The target is a single-stranded DNA endonuclease from Alphaproteobacteria: MLSGRPRRKGGPQHDPLTDTQRDRLLANGRDRDQDHIPVVKFFNPFGAGVWLATELDEDGDIMFGLADIGYPELGSWSLNELRSIRLPFGMGIERDLLFTGDFPISVWAKAARETGRIRDAERLLYRSGRLSGGTRVDTESPRS

The starting design is a 72-residue minibinder: SVDEAYNLLLDFIEFLAERYDKEFFEEMKKEAKENPPKTPEEFKKFFEKLKKSGVSEMMLNSMNDKILRMLQ

Here is the predicted structure of the unmutated complex.
Amino acid sequence: MLSGRPRRKGGPQHDPLTDTQRDRLLANGRDRDQDHIPVVKFFNPFGAGVWLATELDEDGDIMFGLADIGYPELGSWSLNELRSIRLPFGMGIERDLLFTGDFPISVWAKAARETGRIRDAERLLYRSGRLSGGTRVDTESPRS
Amino acid sequence: SVDEAYNLLLDFIEFLAERYDKEFFEEMKKEAKENPPKTPEEFKKFFEKLKKSGVSEMMLNSMNDKILRMLQ
Repeated sequence: MLSGRPRRKGGPQHDPLTDTQRDRLLANGRDRDQDHIPVVKFFNPFGAGVWLATELDEDGDIMFGLADIGYPELGSWSLNELRSIRLPFGMGIERDLLFTGDFPISVWAKAARETGRIRDAERLLYRSGRLSGGTRVDTESPRS
Repeated sequence: SVDEAYNLLLDFIEFLAERYDKEFFEEMKKEAKENPPKTPEEFKKFFEKLKKSGVSEMMLNSMNDKILRMLQ
């Protein structure tokens, strides 16, 4: 009879992505050989988790990027699984509304490897004014 | 509602008192009971006081945002 509610990824007010962010992530997912700038950052407000996403698959669920839930690693994760995480006070994984990306994912991954944590990589990349860096970064593919 | 937001604030302050500076957060709980915040601006102002504790601004901003949504 009915397959249930039409709610697939979450309601409008609880959608983890804006329409613009979703479109950019999907476009990046169609061009996987580029060293994309992360579009969104998710984080655990009560713990260590940080996720920098560059790509979203056409299924609207599988993301690719840099994740740190104990150590930084490039890889894929489910957006729906992220949204299913329950934290104290009825909270969950949040989207960082001030995040701008600014650097290719390869630059993020290198800084995270050198510092051990994405949060420390973020402090490193912005402390020295690296936003004024050169026109070209390594051509290394961000996929592993 | 304002009542739901206030109760969440108290629960959150108790959570912080158990894990951080208990004396500071017990004082903040007393202050919230004596002068309950009711408007979004009053809640934001109260959360600025909580930042003096050294608790993560990320956690505080996330909780304040949840409270602001309850005031809608």

All structures and effects on binding described here are computed predictions, not laboratory measurements.

The site is largely hydrophobic. Target loops supply P45, F46, P88, F89, G90, M91 and E94, strands supply K41 and F43, and a helix supplies R119. On binder helix 1, L8, F12 and F15 gather around target F89, with F15 also reaching F46. On binder helix 4, M58 lies against target F43 and R119, M59 against F46, S62 against P45, M63 against F89 and M91, and K66 against M91. Every change is made to the binder.

Step 1, M63V, ranks far higher than the starting design and becomes the running best. The methionine touches target F89 and M91, whereas the valine sits against F46 and M91. A compact, less flexible hydrophobic side chain may let helix 4 settle better between these target loops.

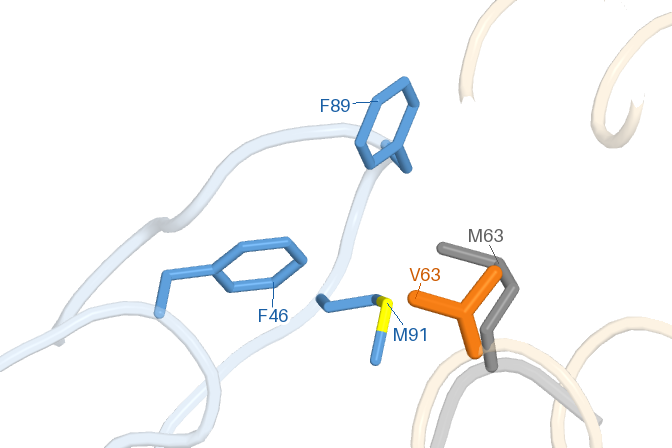
M63V beside target F46, F89 and M91, with the old side chain gray, the new one orange and target residues blue. In every panel, a dashed line is a polar contact in that particular model; only those that persist from model to model count as bonds in the text.

Step 2, F12Y, heavily underperforms the running best in silico. Binder F12 rests against target F89, and with tyrosine there the binder cannot be placed with confidence. The only addition is a hydroxyl, which suggests that this position lacks room or a partner for a polar group.

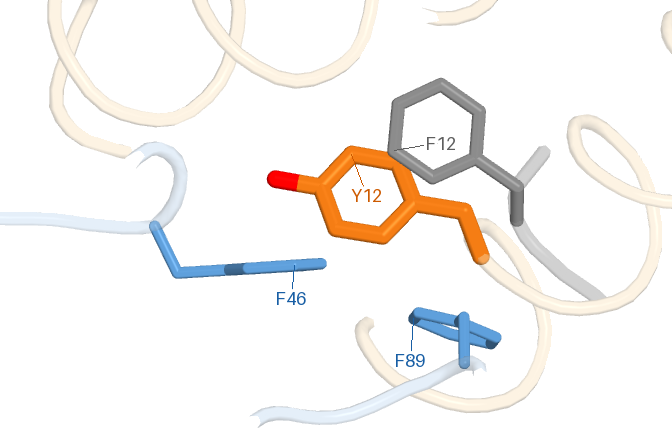
F12Y with target F46 and F89.

In step 3, M59Y+K66M ranks far lower. Binder M59 covers target P45 and F46 in the running best, and K66 lies along M91, but the variant has no reliable docking. Tyrosine may be too bulky at 59, although the lost lysine could also matter.

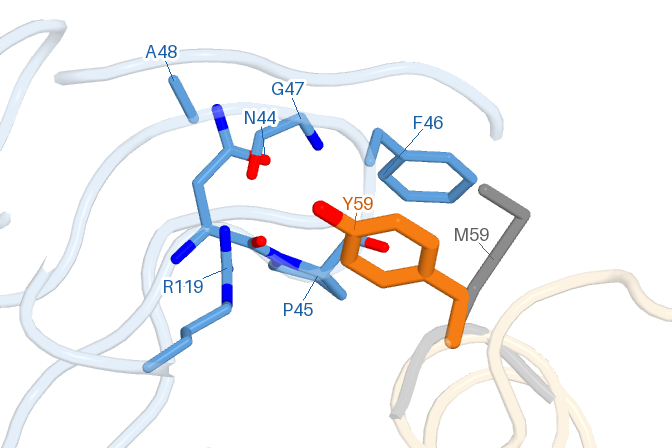
M59Y overlaid on the earlier pose, with target P45, F46 and R119.

Step 4, F12K+V63P+R69Y, also ranks far lower. No convincing complex emerges. Lysine brings a charge to where F12 meets target F89, and proline probably distorts helix 4 where V63 meets F46 and M91. Binder R69 has no stable target contact to lose.

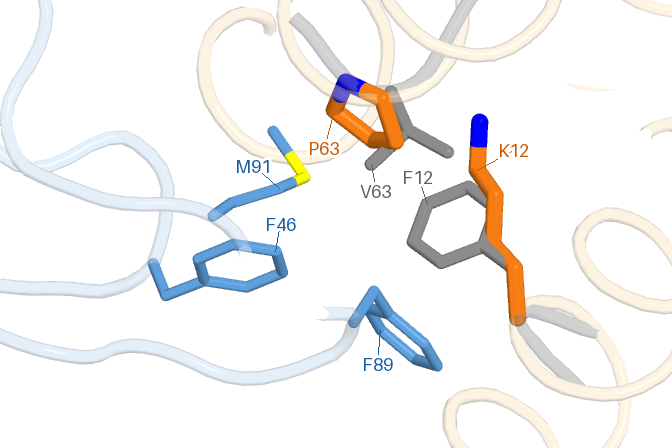
V63P and F12K overlaid on the earlier pose, with target F46, F89 and M91.

With M58W+M59T, step 5 underperforms by a wide margin in silico. The two methionines span target F43, R119, P45 and F46, and their replacement leaves the binder's position uncertain. Plausibly, a large rigid ring and a short polar side chain cannot follow the surface as methionine does.

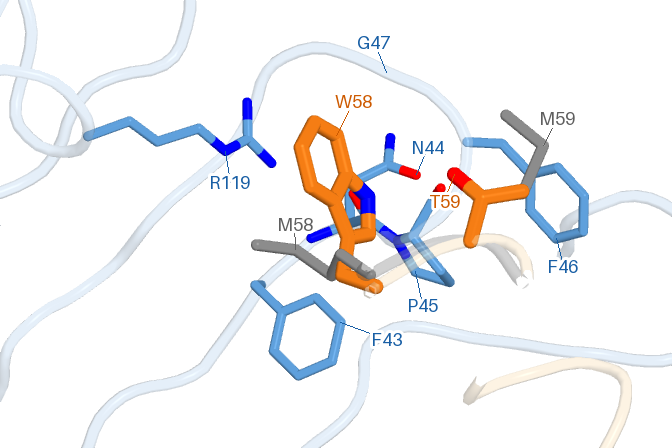
M58W+M59T overlaid on the earlier pose, with target F43, P45, F46 and R119.

Step 6, R69Q, ranks lower and is not kept. Neither side chain at this helix 4 position engages the target consistently. The change removes a positive charge, but the contacts do not explain the result.

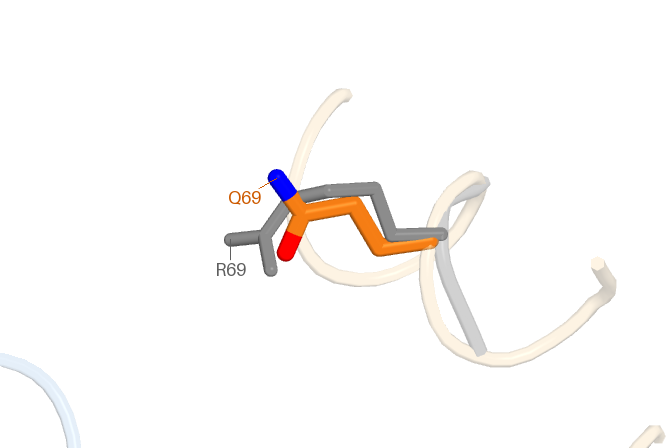
R69Q with the old binder overlaid on the new pose and no target residue near enough to draw.

Step 7 makes M58F and ranks far below the running best. Methionine lies against target F43 and R119, while phenylalanine yields no dependable placement. An aromatic ring might seem a natural partner for both target residues, yet this single change suggests that its rigid shape fits poorly.

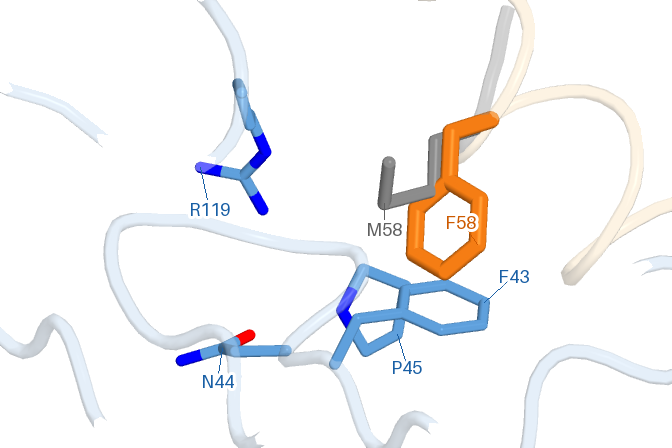
M58F overlaid on the earlier pose, with target F43, N44, P45 and R119.

In step 8, M58L+K66P greatly underperforms in silico. The original residues meet target F43, R119 and M91, and the variant's docking is unresolved. Proline removes a backbone hydrogen bond and probably disrupts helix 4, so little can be concluded about leucine at 58.

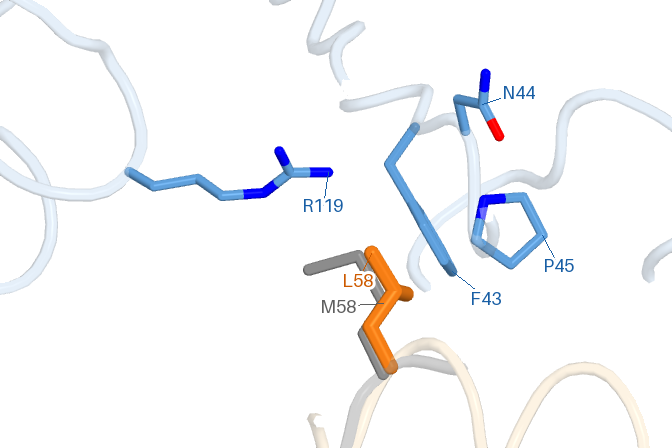
M58L overlaid on the earlier pose, with target F43, N44, P45 and R119.

Step 9, F15Y+M58A, outperforms the running best in silico, and both changes are carried forward with V63. Y15 keeps the contacts that F15 makes with target F46, P88 and F89, so this helix 1 position accepts the hydroxyl that position 12 does not. A58 gives up target F43 and R119 and only grazes P45. The methionine's packing thus appears dispensable, though neither change can be credited alone.

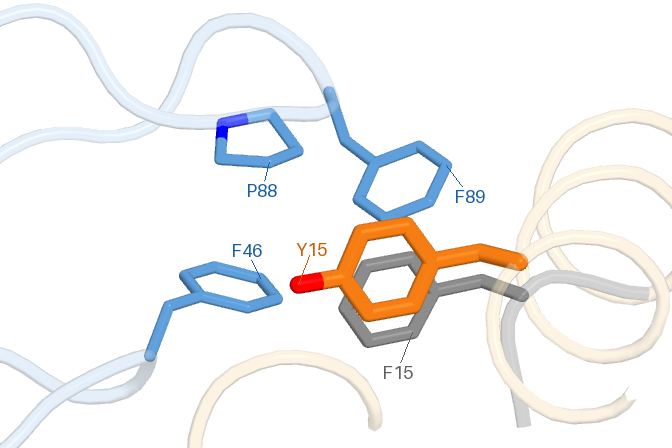
F15Y with target F46, P88 and F89.

Step 10, E57D+A58Q+D65N, ranks higher and becomes the running best. Glutamine reaches further than alanine, restoring contact with target F43 and forming a hydrogen bond to R119. Its methylene groups and amide plausibly suit a spot where an aromatic ring adjoins a charged group. Binder positions 57 and 65 make no persistent target contact before or after, but may contribute indirectly.

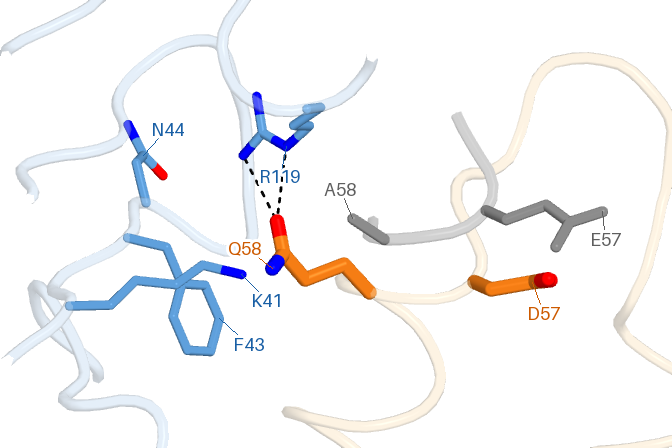
A58Q and E57D with target K41, F43, N44 and R119.

For step 11, D11M+M59I+R69S, the ranking is far lower. In the running best, binder D11 touches target F89 and M59 touches F46, while R69 has no regular partner. The variant cannot be docked reliably. Branched isoleucine may fit F46 less well than methionine, but the changes cannot be separated.

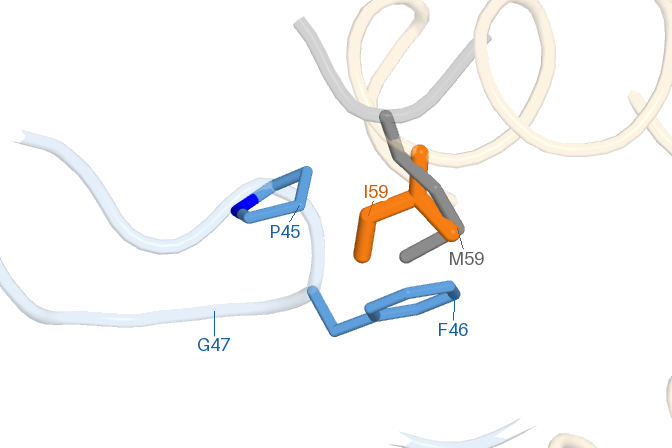
M59I with target P45, F46 and G47.

Step 12, L8Y+Q58W+S62R, underperforms severely in silico. It enlarges L8 beside target F89, replaces the glutamine that bonds to target R119, and removes S62, which sits against target P45 and hydrogen-bonds to E94. No trustworthy pose results, perhaps because the larger side chains crowd the interface.

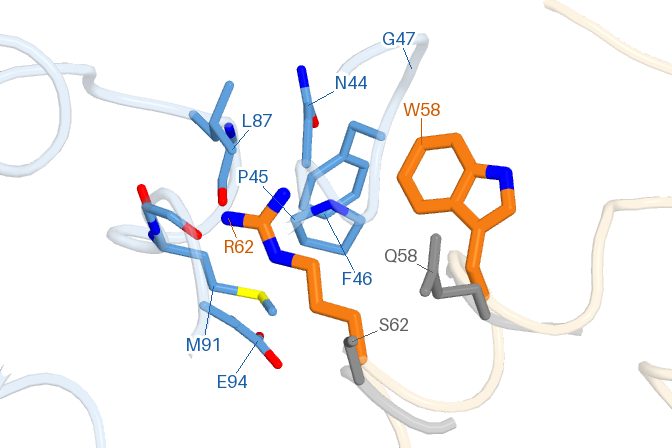
Q58W and S62R overlaid on the earlier pose, with target P45, F46, M91 and E94.

In step 13, L8F+Q58M+R69S ranks far lower. Binder F8 keeps target F89 and adds M91, M58 lies against F43 and R119 without the hydrogen bond, and position 69 stays disengaged. Losing that bond or R69 may contribute, and the added hydrophobic contact does not secure a better ranking.

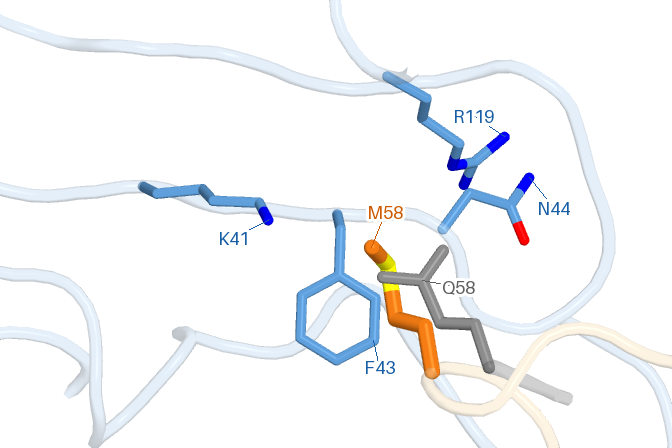
Q58M with target K41, F43, N44 and R119.

Step 14 combines Y15A+M59N+V63K and ranks far beneath the running best. All three original residues touch target F46, and without them the binder has no well-defined placement. Removing a ring and introducing an amide and a charge probably dismantles the hydrophobic cover over F46.

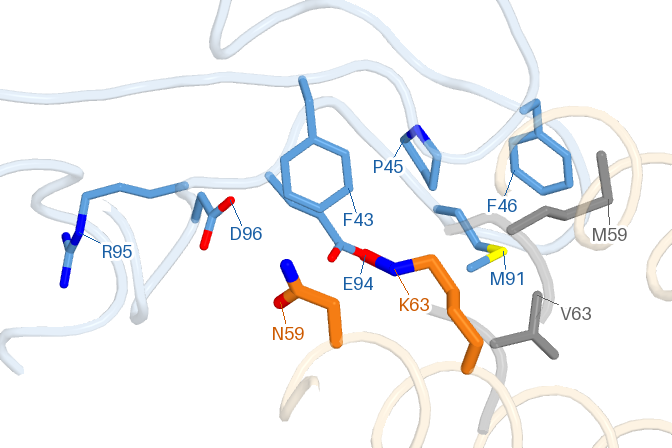
V63K and M59N with target P45, F46, M91 and E94.

Step 15, F12I+R69Y, strongly underperforms in silico. Isoleucine still reaches target F89, and Y69 gains a contact with target P12, outside the main site. Isoleucine may fill the space beside F89 less well than phenylalanine, and step 6 shows that replacing R69 can carry its own cost.

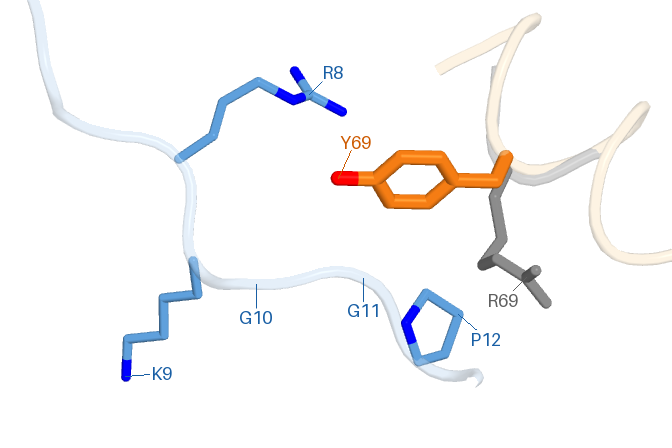
R69Y with target R8, K9, G10, G11 and P12.

With Q58E+K66G+R69K, step 16 ranks far lower. E58 keeps target F43 and forms a salt bridge with R119, while K69, like the arginine, has no lasting contact. However, G66 scarcely reaches target M91, and binder V63 loses M91 as well. Uncovering M91 and loosening helix 4 with glycine may outweigh any benefit from the salt bridge.

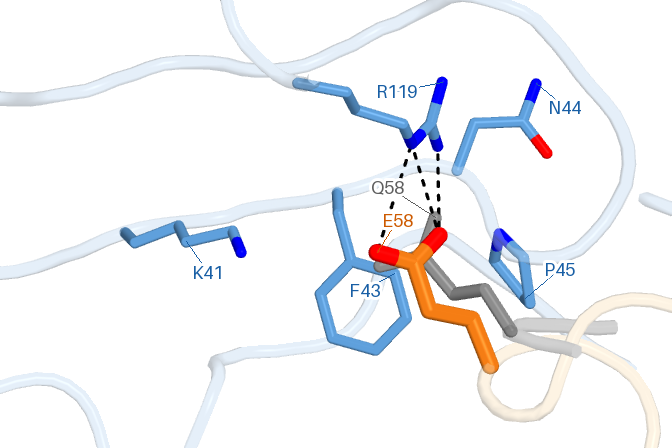
Q58E with target K41, F43, P45 and R119.

Step 17, L8Y+F12T, underperforms by a large margin in silico. Both original residues lean on target F89, and the variant's pose is uncertain. A bulkier residue at 8 and a small polar one at 12 probably spoil the pocket around that ring.

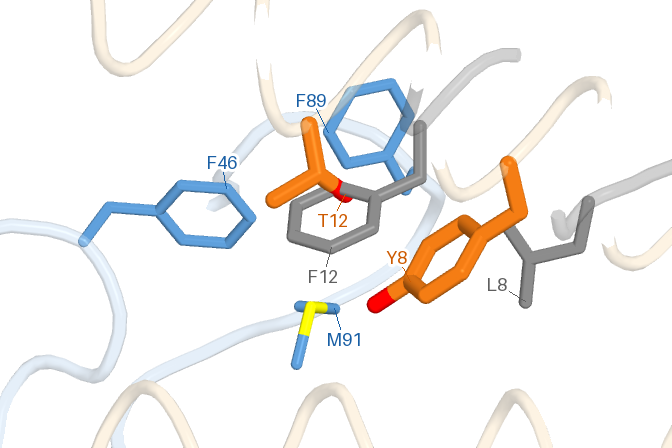
L8Y+F12T with target F46, F89 and M91.

The overall best is the step 10 design, which carries F15Y+E57D+M58Q+M63V+D65N, ranks far higher than the start and has a confidently predicted interface: SVDEAYNLLLDFIEYLAERYDKEFFEEMKKEAKENPPKTPEEFKKFFEKLKKSGVSDQMLNSVNNKILRMLQ

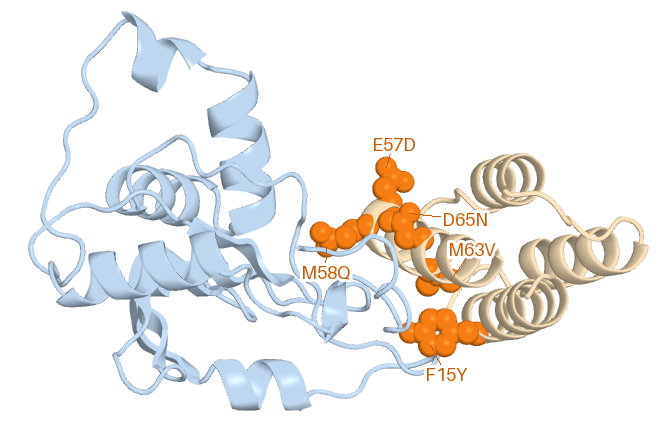
The final complex, with the target pale blue, the binder pale orange and side chains that differ from the start as orange spheres.

The predictions favor a binder that closely encloses target F46, F89 and M91. On binder helix 1, L8, D11, F12 and Y15 surround F89, with phenylalanine preferred at 12 and either phenylalanine or tyrosine accommodated at 15. On helix 4, compact valine at 63 against target F46 and M91 is the only change shown to help by itself. The favored arrangement also has flexible methionine at 59 over target F46, the long lysine chain at 66 along M91, small serine at 62 bonding to E94, and glutamine at 58 bridging F43 and R119, although support for these comes from combined changes.

The predictions disfavor aromatic rings at 58, a hydroxyl on the ring at 12, and replacing R69 despite its lack of a steady target contact. Less directly, they argue against larger residues at 8, polar or charged replacements at 59 and 63, and proline or glycine within helix 4.